Engineer: The target is an archaeal HIT domain-containing protein: MNNEDCVFCQIATGKLEARKIYDDGEVIGLVDVNPRFAKGQCVVFPREHKSQFHHLSDETLTSLILATKKIARKIKETFNPEFVSIFSRGQTIDHIHFLLFPAGTGEVIDKFIELIFAQEKLNEESTEKKLDAIQEKLKVD

The starting minibinder is: NKEIEELKKMIDHYTKIADEMEEEFEELDAAAAKNAPKFDLIDQHNADQADEVKAAMDVIFANIVSKLQKRIEEAEAQ

Computed backbone of the complex, before any changes:
């Protein structure tokens, strides 16, 4: 896959402008000017072009997590939300990234999460054999 | 019947939430359109993610209402 087509790589190399709020040479943080989940939404990603979280080296992962913590603190200081959410979903941009946003403030993402929890409560059923099988398959050595 | 009335109140509550989400998505889209003349690949990504959430909301809301309606029907049959 050609890194030249990746929007995050273009931002990292200076080929594409973005509103950077963090850059330590290994990790970049941006603020979203048109957030769809919450005001103050940020994107955090490593310069290294890897598709998924588990593809990252331990060194890059450490840098990414520590940068994410610093940005989350800034979100807390700036917006004083009930908490800061971290969301990772690699759909349309094939470059691992985290979305960070203030949560618990009644914005659209909070309403969506309330619907998810309501659905879970209404769908609760005990399927112990299915859960046992999943548990066994997912054990990490 | 108190059980049926409470279930109907739950339907009203989640309907209000879904309506408010729809209205808020419309407001956010309108606000983004005012900024839209500049090229912004990140903004397109955010719009695509919001569309996925809206589609998921429609399914989740339908599931919630369907299950609550079924419980009302069961209570009315007793």
């Amino acid at each position: 896959m050609n890194n030249e087509d990746c929007v995050f790589c273009q931002i990292a190399t200076g080929k594409l402008e973005a509103r950077k709020i963090y850059d330590d040479g290994e990790v970049i943080g941006l603020v979203d000017v048109n957030p769809r989940f919450a005001k103050g939404q940020c994107v955090v990603f490593p310069r290294e072009h890897k598709s998924q979280f588990h593809h990252l080296s331990d060194e890059t992962l450490t840098s990414l997590i520590l940068a994410t913590k610093k940005i989350a603190r800034k979100i807390k200081e700036t917006f004083n939300p009930e908490f800061v959410s971290i969301f990772s979903r690699g759909q349309t941009i094939d470059h691992i990234h985290f979305l960070l946003f203030p949560a618990g403030t009644g914005e659209v993402i909070d309403k969506f999460i309330e619907l998810i929890f309501a659905q879970e409560k209404l769908n609760e059923e005990s399927t112990e054999k299915k859960l046992d099988a999943i548990q066994e398959k997912l054990k990490v050595d | 019947n108190k059980e049926i009335e409470e279930l109907k109140k739950m339907i009203d509550h989640y309907t209000k939430i879904a309506d408010e989400m729809e209205e808020e998505f419309e407001e956010l889209d309108a606000a983004a359109a005012k900024n839209a003349p500049k090229f912004d690949l990140i903004d397109q990504h955010n719009a695509d993610q919001a569309d996925e959430v809206k589609a998921a909301m429609d399914v989740i809301f339908a599931n919630i209402v369907s299950k609550l309606q079924k419980r009302i029907e069961e209570a009315e049959a007793q």

Analyst: All structures and outcomes here are computed predictions, not measurements, and real binding may differ.

Engineer: Is the variant with A50T and I60K an improvement over the starting design, our first template?

Analyst: No, it's predicted to be a large step backward. Thr50 keeps alanine's contact with target Arg36. Binder Ile60 lies against target Phe112, Leu115 and Gln119; lysine hydrogen-bonds to Gln119 but loses Leu115. A charge may suit this greasy patch poorly, though either substitution could be responsible.

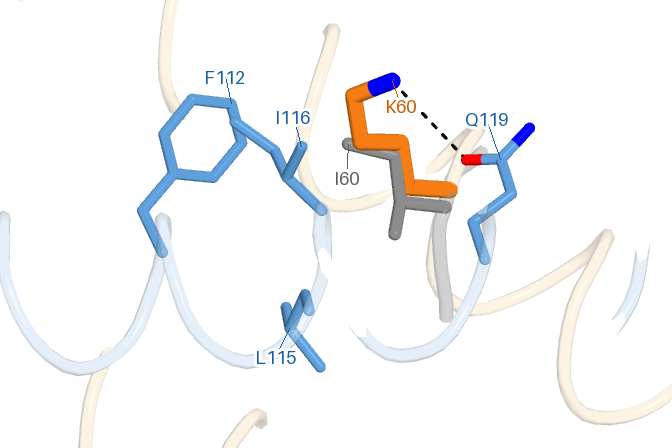
I60K beside target Phe112, Leu115, Ile116 and Gln119, with the old side chain gray, the new one orange and target residues blue. Only one of the repeated predictions is pictured each time, with dashes for its possible hydrogen bonds; the text goes by what most predictions agree on, which may be fewer bonds.

Engineer: Do E24Q and H45D reduce binding?

Analyst: No, they increase predicted binding, and this variant becomes the template. Gln24 trades a salt bridge to target Lys111 for a hydrogen bond and removes a negative charge near target Glu107. Asp45 keeps histidine's contacts with target Ile93 and His97 and adds a hydrogen bond to the Thr92 backbone. A small carboxylate plausibly suits that loop.

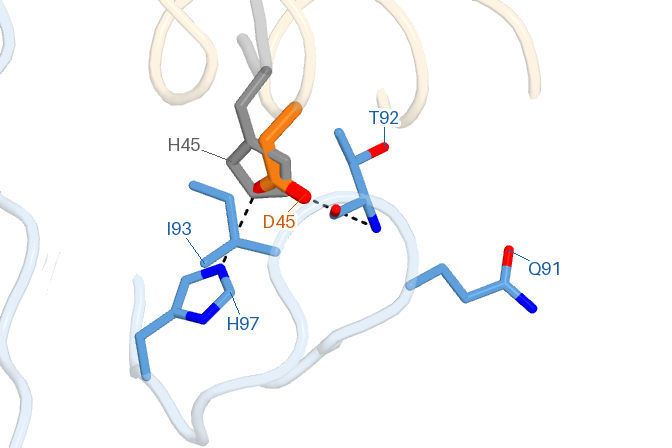
H45D beside target Gln91, Thr92, Ile93 and His97.

Engineer: Explain what I17V and Q24E do to binding.

Analyst: They leave predicted binding about unchanged, so the template stays. Val17 still meets target Lys111 and Leu115, losing Glu114, while Glu24 restores the Lys111 salt bridge. Unless these effects cancel, Asp45 probably supplies most of the previous gain.

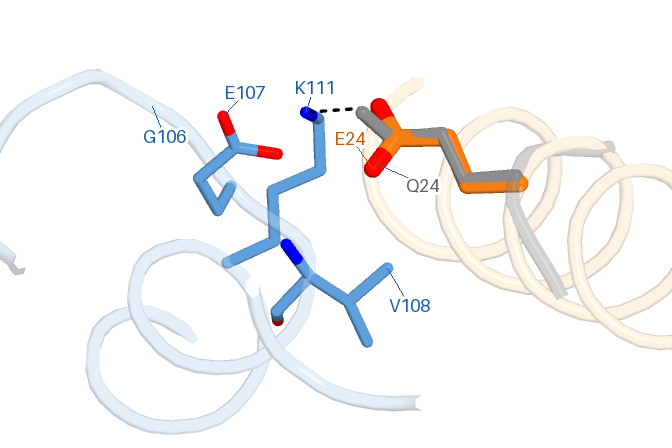
Q24E beside target Gly106, Glu107, Val108 and Lys111.

Engineer: Is the N46R and K67R variant an improvement?

Analyst: No, the prediction is a step backward. Binder Asn46 hydrogen-bonds to target Asp32 and the Asn34 backbone; arginine makes a salt bridge with Asp32 but loses the backbone bond. Arg67 adds a hydrogen bond to target Asn123, while binder Arg71 loses its salt bridge to target Glu124. The longer side chains may disturb their neighbors.

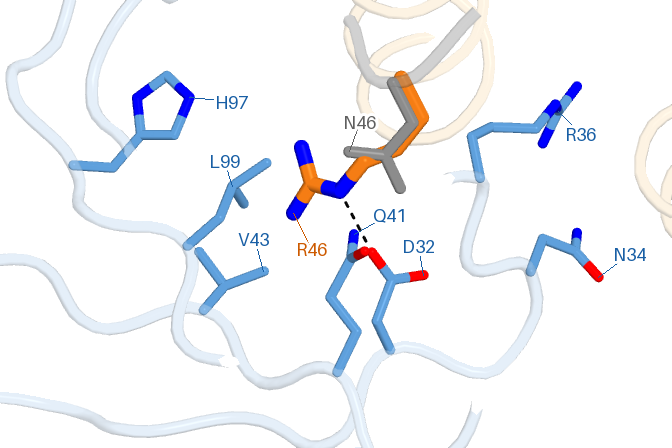
N46R beside target Asp32, Asn34, Arg36 and Leu99.

Engineer: Do A32L and D45W reduce binding?

Analyst: Yes, sharply, in the model. Leu32 loses alanine's contact with target Asn34. Trp45 reaches target Val43 and Leu99 but gives up the hydrogen bonds to Thr92 and His97. The binder's salt bridges to target Arg36 also disappear, suggesting that the added bulk displaces this region.

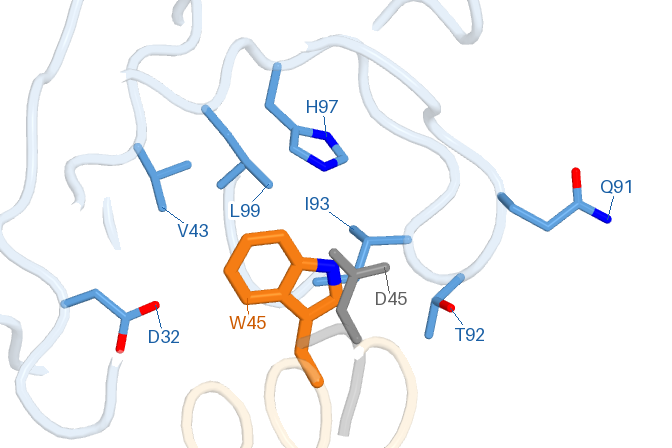
D45W beside target Val43, Thr92, Ile93, His97 and Leu99.

Engineer: Explain what A36G and Q44Y do.

Analyst: They impair predicted binding. Binder Ala36, in the loop between the helices, only grazes target Asn34, as does glycine. Tyr44 mostly loses glutamine's contact with target Thr92. Glycine may also loosen the loop, but the contacts explain little.

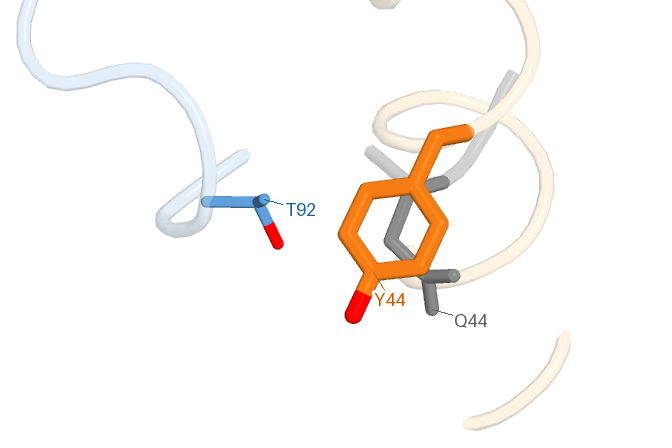
Q44Y beside target Thr92.

Engineer: Does the I17Q and E52D variant improve on the template?

Analyst: No, it's modelled as a step backward. Gln17 hydrogen-bonds to target Glu114 but abandons isoleucine's contacts with Lys111 and Leu115. Asp52 preserves the salt bridge to target Arg89, so lost hydrophobic contact at binder position 17 seems the likelier cause.

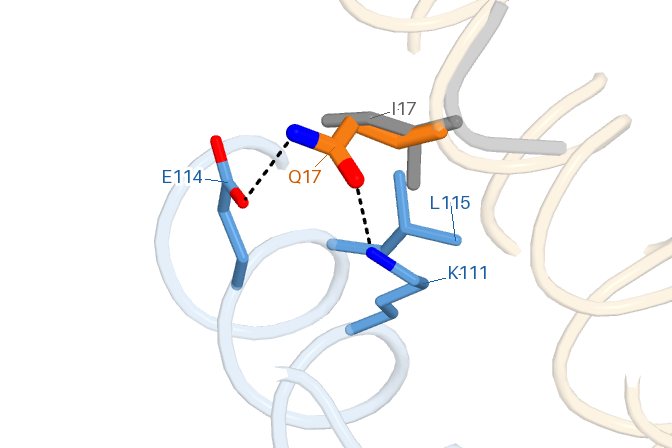
I17Q beside target Lys111, Glu114 and Leu115.

Engineer: Do I17N and V53W reduce binding?

Analyst: Yes, a large reduction is predicted. Asn17 hydrogen-bonds to target Glu114 but puts a polar group against Leu115. Binder Val53 sits against target Phe37 and Phe112; tryptophan also reaches Phe87, Val108 and Ile109, while binder Ile60 loses target Ile116. The extra contacts may reflect crowding.

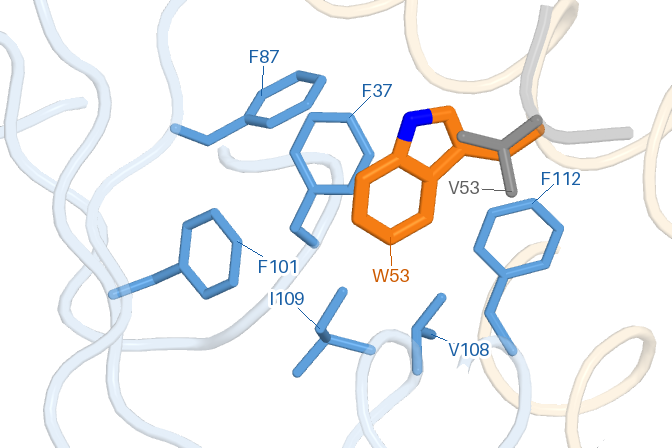
V53W beside target Phe37, Phe87, Val108, Ile109 and Phe112.

Engineer: Explain what Q24Y and I64L do.

Analyst: They greatly impair predicted binding. Tyr24 gives up the hydrogen bond to target Lys111 and turns toward Pro35 and Arg36. Leu64 keeps target Ala118 and Leu122 but loses Leu115 and Gln119, so isoleucine's branching may fit this helix better. The two effects can't be separated.

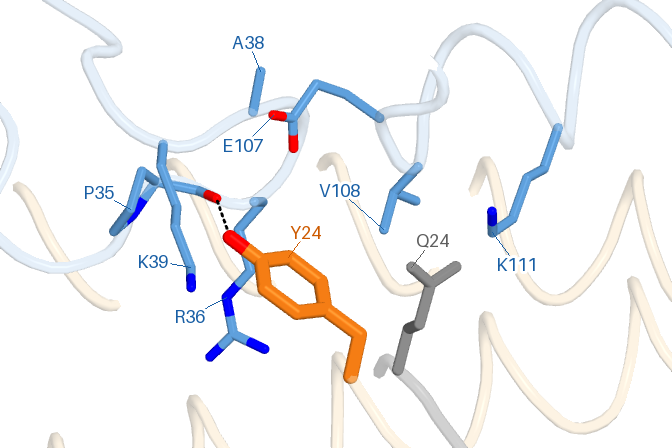
Q24Y beside target Pro35, Arg36, Val108 and Lys111.

Engineer: Is the variant with A32R and R71G an improvement?

Analyst: No, it's predicted to be far worse. Arg32 still touches target Asn34 but brings a positive charge near target Arg36. Gly71 loses arginine's salt bridge to target Glu124 and its hydrogen bond to the Leu122 backbone. Glycine also tends to destabilize helices.

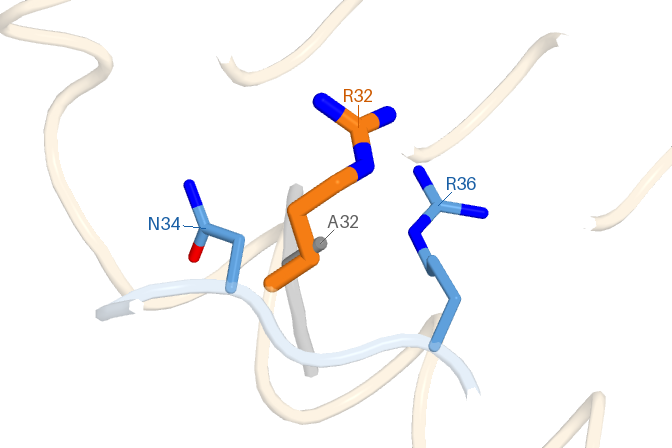
A32R beside target Asn34 and Arg36.

Engineer: Do L28I and A32M reduce binding?

Analyst: Yes, the computed drop is large. Ile28 retains leucine's contact with target Arg36, and Met32 extends beyond target Asn34 to Arg36. Binder Asp29 loses its salt bridge to Arg36, and binder Asn35 its hydrogen bond to Asn34. Every enlargement of binder Ala32 so far fares badly, suggesting limited room, though each comes with another substitution.

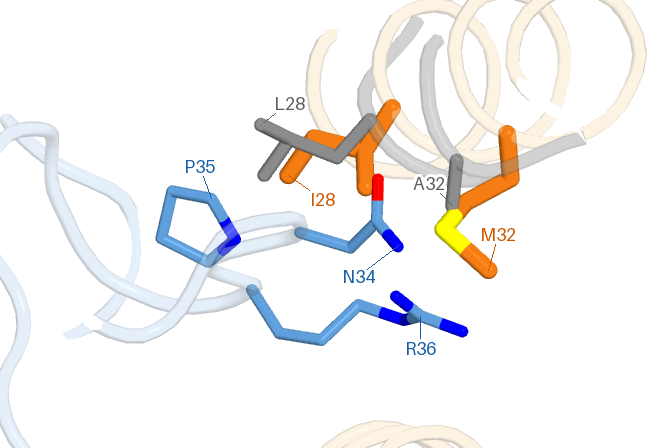
L28I and A32M beside target Asn34, Pro35 and Arg36.

Engineer: Explain what Q49I and M57R do.

Analyst: They enhance predicted binding, giving a new template. Binder Gln49 touches target Phe37 and Arg89; isoleucine keeps both and adds Phe87 and Gly90. Arg57 rests against target Phe112, as methionine does. A hydrophobic side chain among the phenylalanines is a plausible explanation, but neither substitution is tested alone.

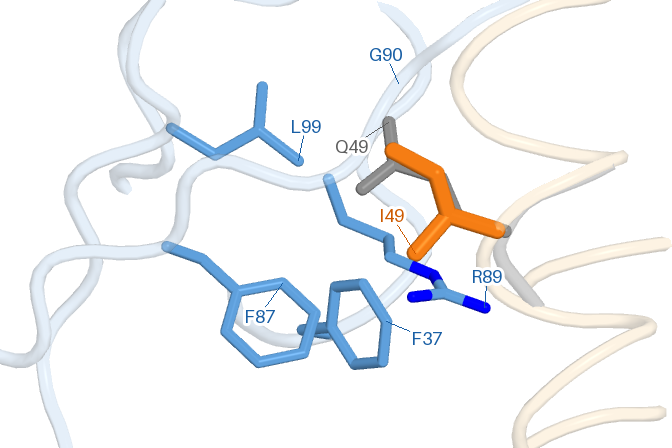
Q49I beside target Phe37, Phe87, Arg89 and Gly90.

Engineer: Is the D48E and E52K variant an improvement?

Analyst: No, the model makes it a step backward. Glu48 keeps aspartate's hydrogen bond to target Thr92. Lys52 replaces the salt bridge to target Arg89 with a like-charge pairing, the probable cost.

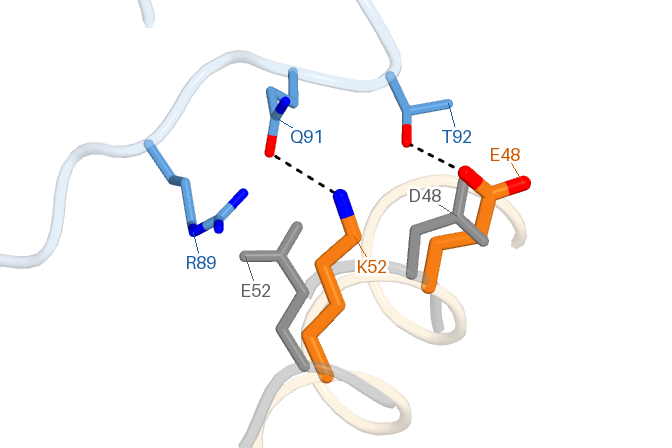
D48E and E52K beside target Arg89, Gln91 and Thr92.

Engineer: Do E52A and L68Q reduce binding?

Analyst: Yes, predicted binding falls steeply. Ala52 loses the salt bridge to target Arg89, and Gln68 loses leucine's contact with target Leu122. The drop exceeds that of the variant reversing the charge at binder position 52, hinting that Leu68 matters too.

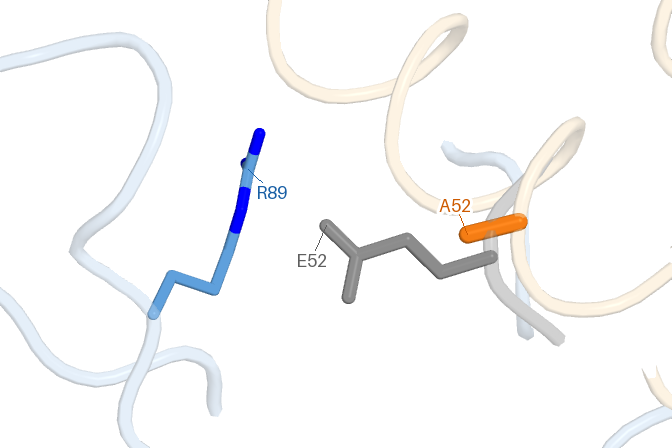
E52A beside target Arg89.

Engineer: Explain what M21W and L28E do.

Analyst: They are expected to impair binding severely. Trp21 meets target Val108, Lys111 and Phe112, just as methionine does, but neighboring binder Phe25 loses Val108, perhaps through crowding. Glu28 gives up leucine's close contact with target Arg36 and Phe37, and forms no salt bridge in return.

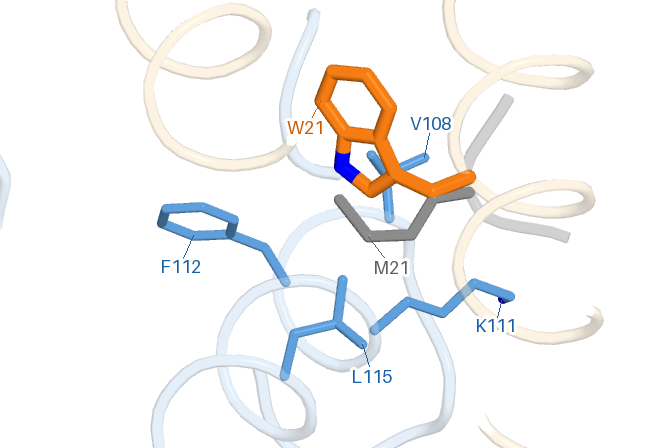
M21W beside target Val108, Lys111, Phe112 and Leu115.

Engineer: Is the variant combining E52K and I60K an improvement?

Analyst: No, it's a predicted step backward. Lys52 again forfeits the salt bridge to target Arg89. Lys60 keeps isoleucine's contacts but places a charge among target Phe112, Leu115 and Ile116, and binder Arg57 shifts from Phe112 to Leu115. Either lysine could contribute.

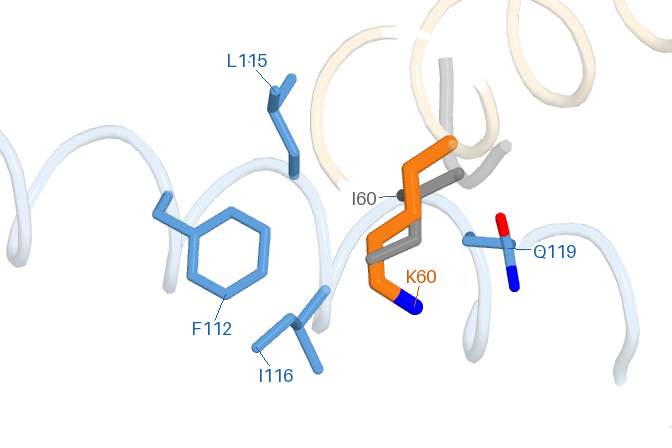
I60K beside target Phe112, Leu115, Ile116 and Gln119.

Engineer: Do M10Q and R71K reduce binding?

Analyst: No, predicted binding holds, and the template stays. Neither Met10 nor Gln10 in the binder makes lasting target contact. Lys71 loses the salt bridge to target Glu124 and only brushes Leu122, so that bridge appears dispensable.

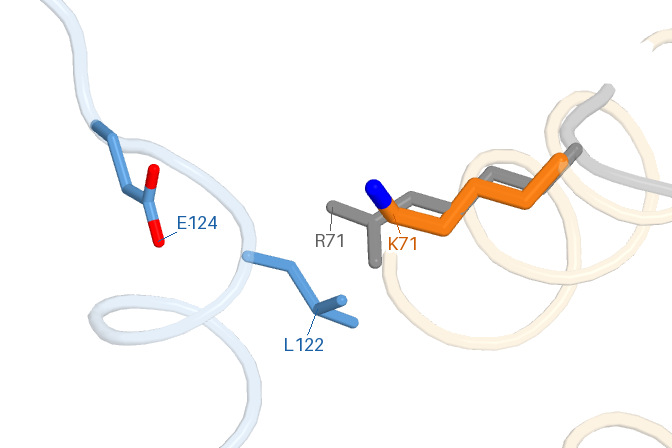
R71K beside target Leu122 and Glu124.

Engineer: Which design comes out best?

Analyst: The one carrying E24Q, H45D, Q49I and M57R. It is predicted to bind far better than the start, with a confidently modelled interface: NKEIEELKKMIDHYTKIADEMEEQFEELDAAAAKNAPKFDLIDQDNADIADEVKAARDVIFANIVSKLQKRIEEAEAQ

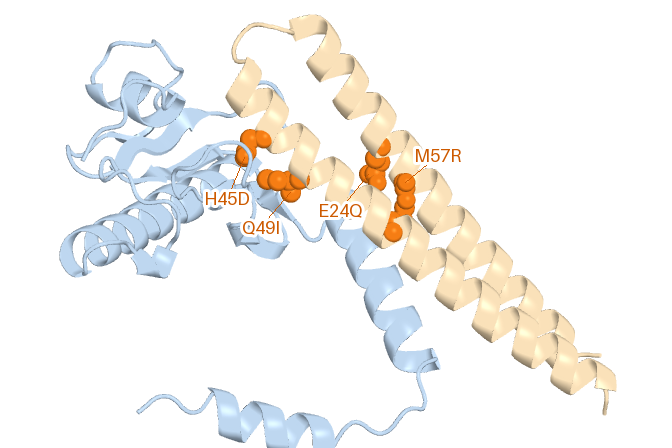
The whole final complex, with the target pale blue, the binder pale orange and side chains that differ from the start as orange spheres.

Engineer: What does this target want from a binder?

Analyst: The predictions favor snug hydrophobic side chains along the target helix from Val108 to Leu122: binder Ile17 (or valine), Met21, Ile60, Ile64 and Leu68. Around target Phe37, they favor binder Leu28, Ile49 and Val53.

Among polar contacts, they favor binder Asp45 against the target's Thr92 loop and His97, Asn46 against target Asp32, and acidic residues at binder positions 29 and 52 facing target Arg36 and Arg89. Binder position 32 seems best kept small, while position 24 appears to accept glutamine or glutamate.

They disfavor bulky aromatics at binder positions 21, 24, 45 and 53, polar replacements in the hydrophobic patches, and positive charges beside the target's arginines. Because the substitutions come in pairs, each single-position preference remains an inference.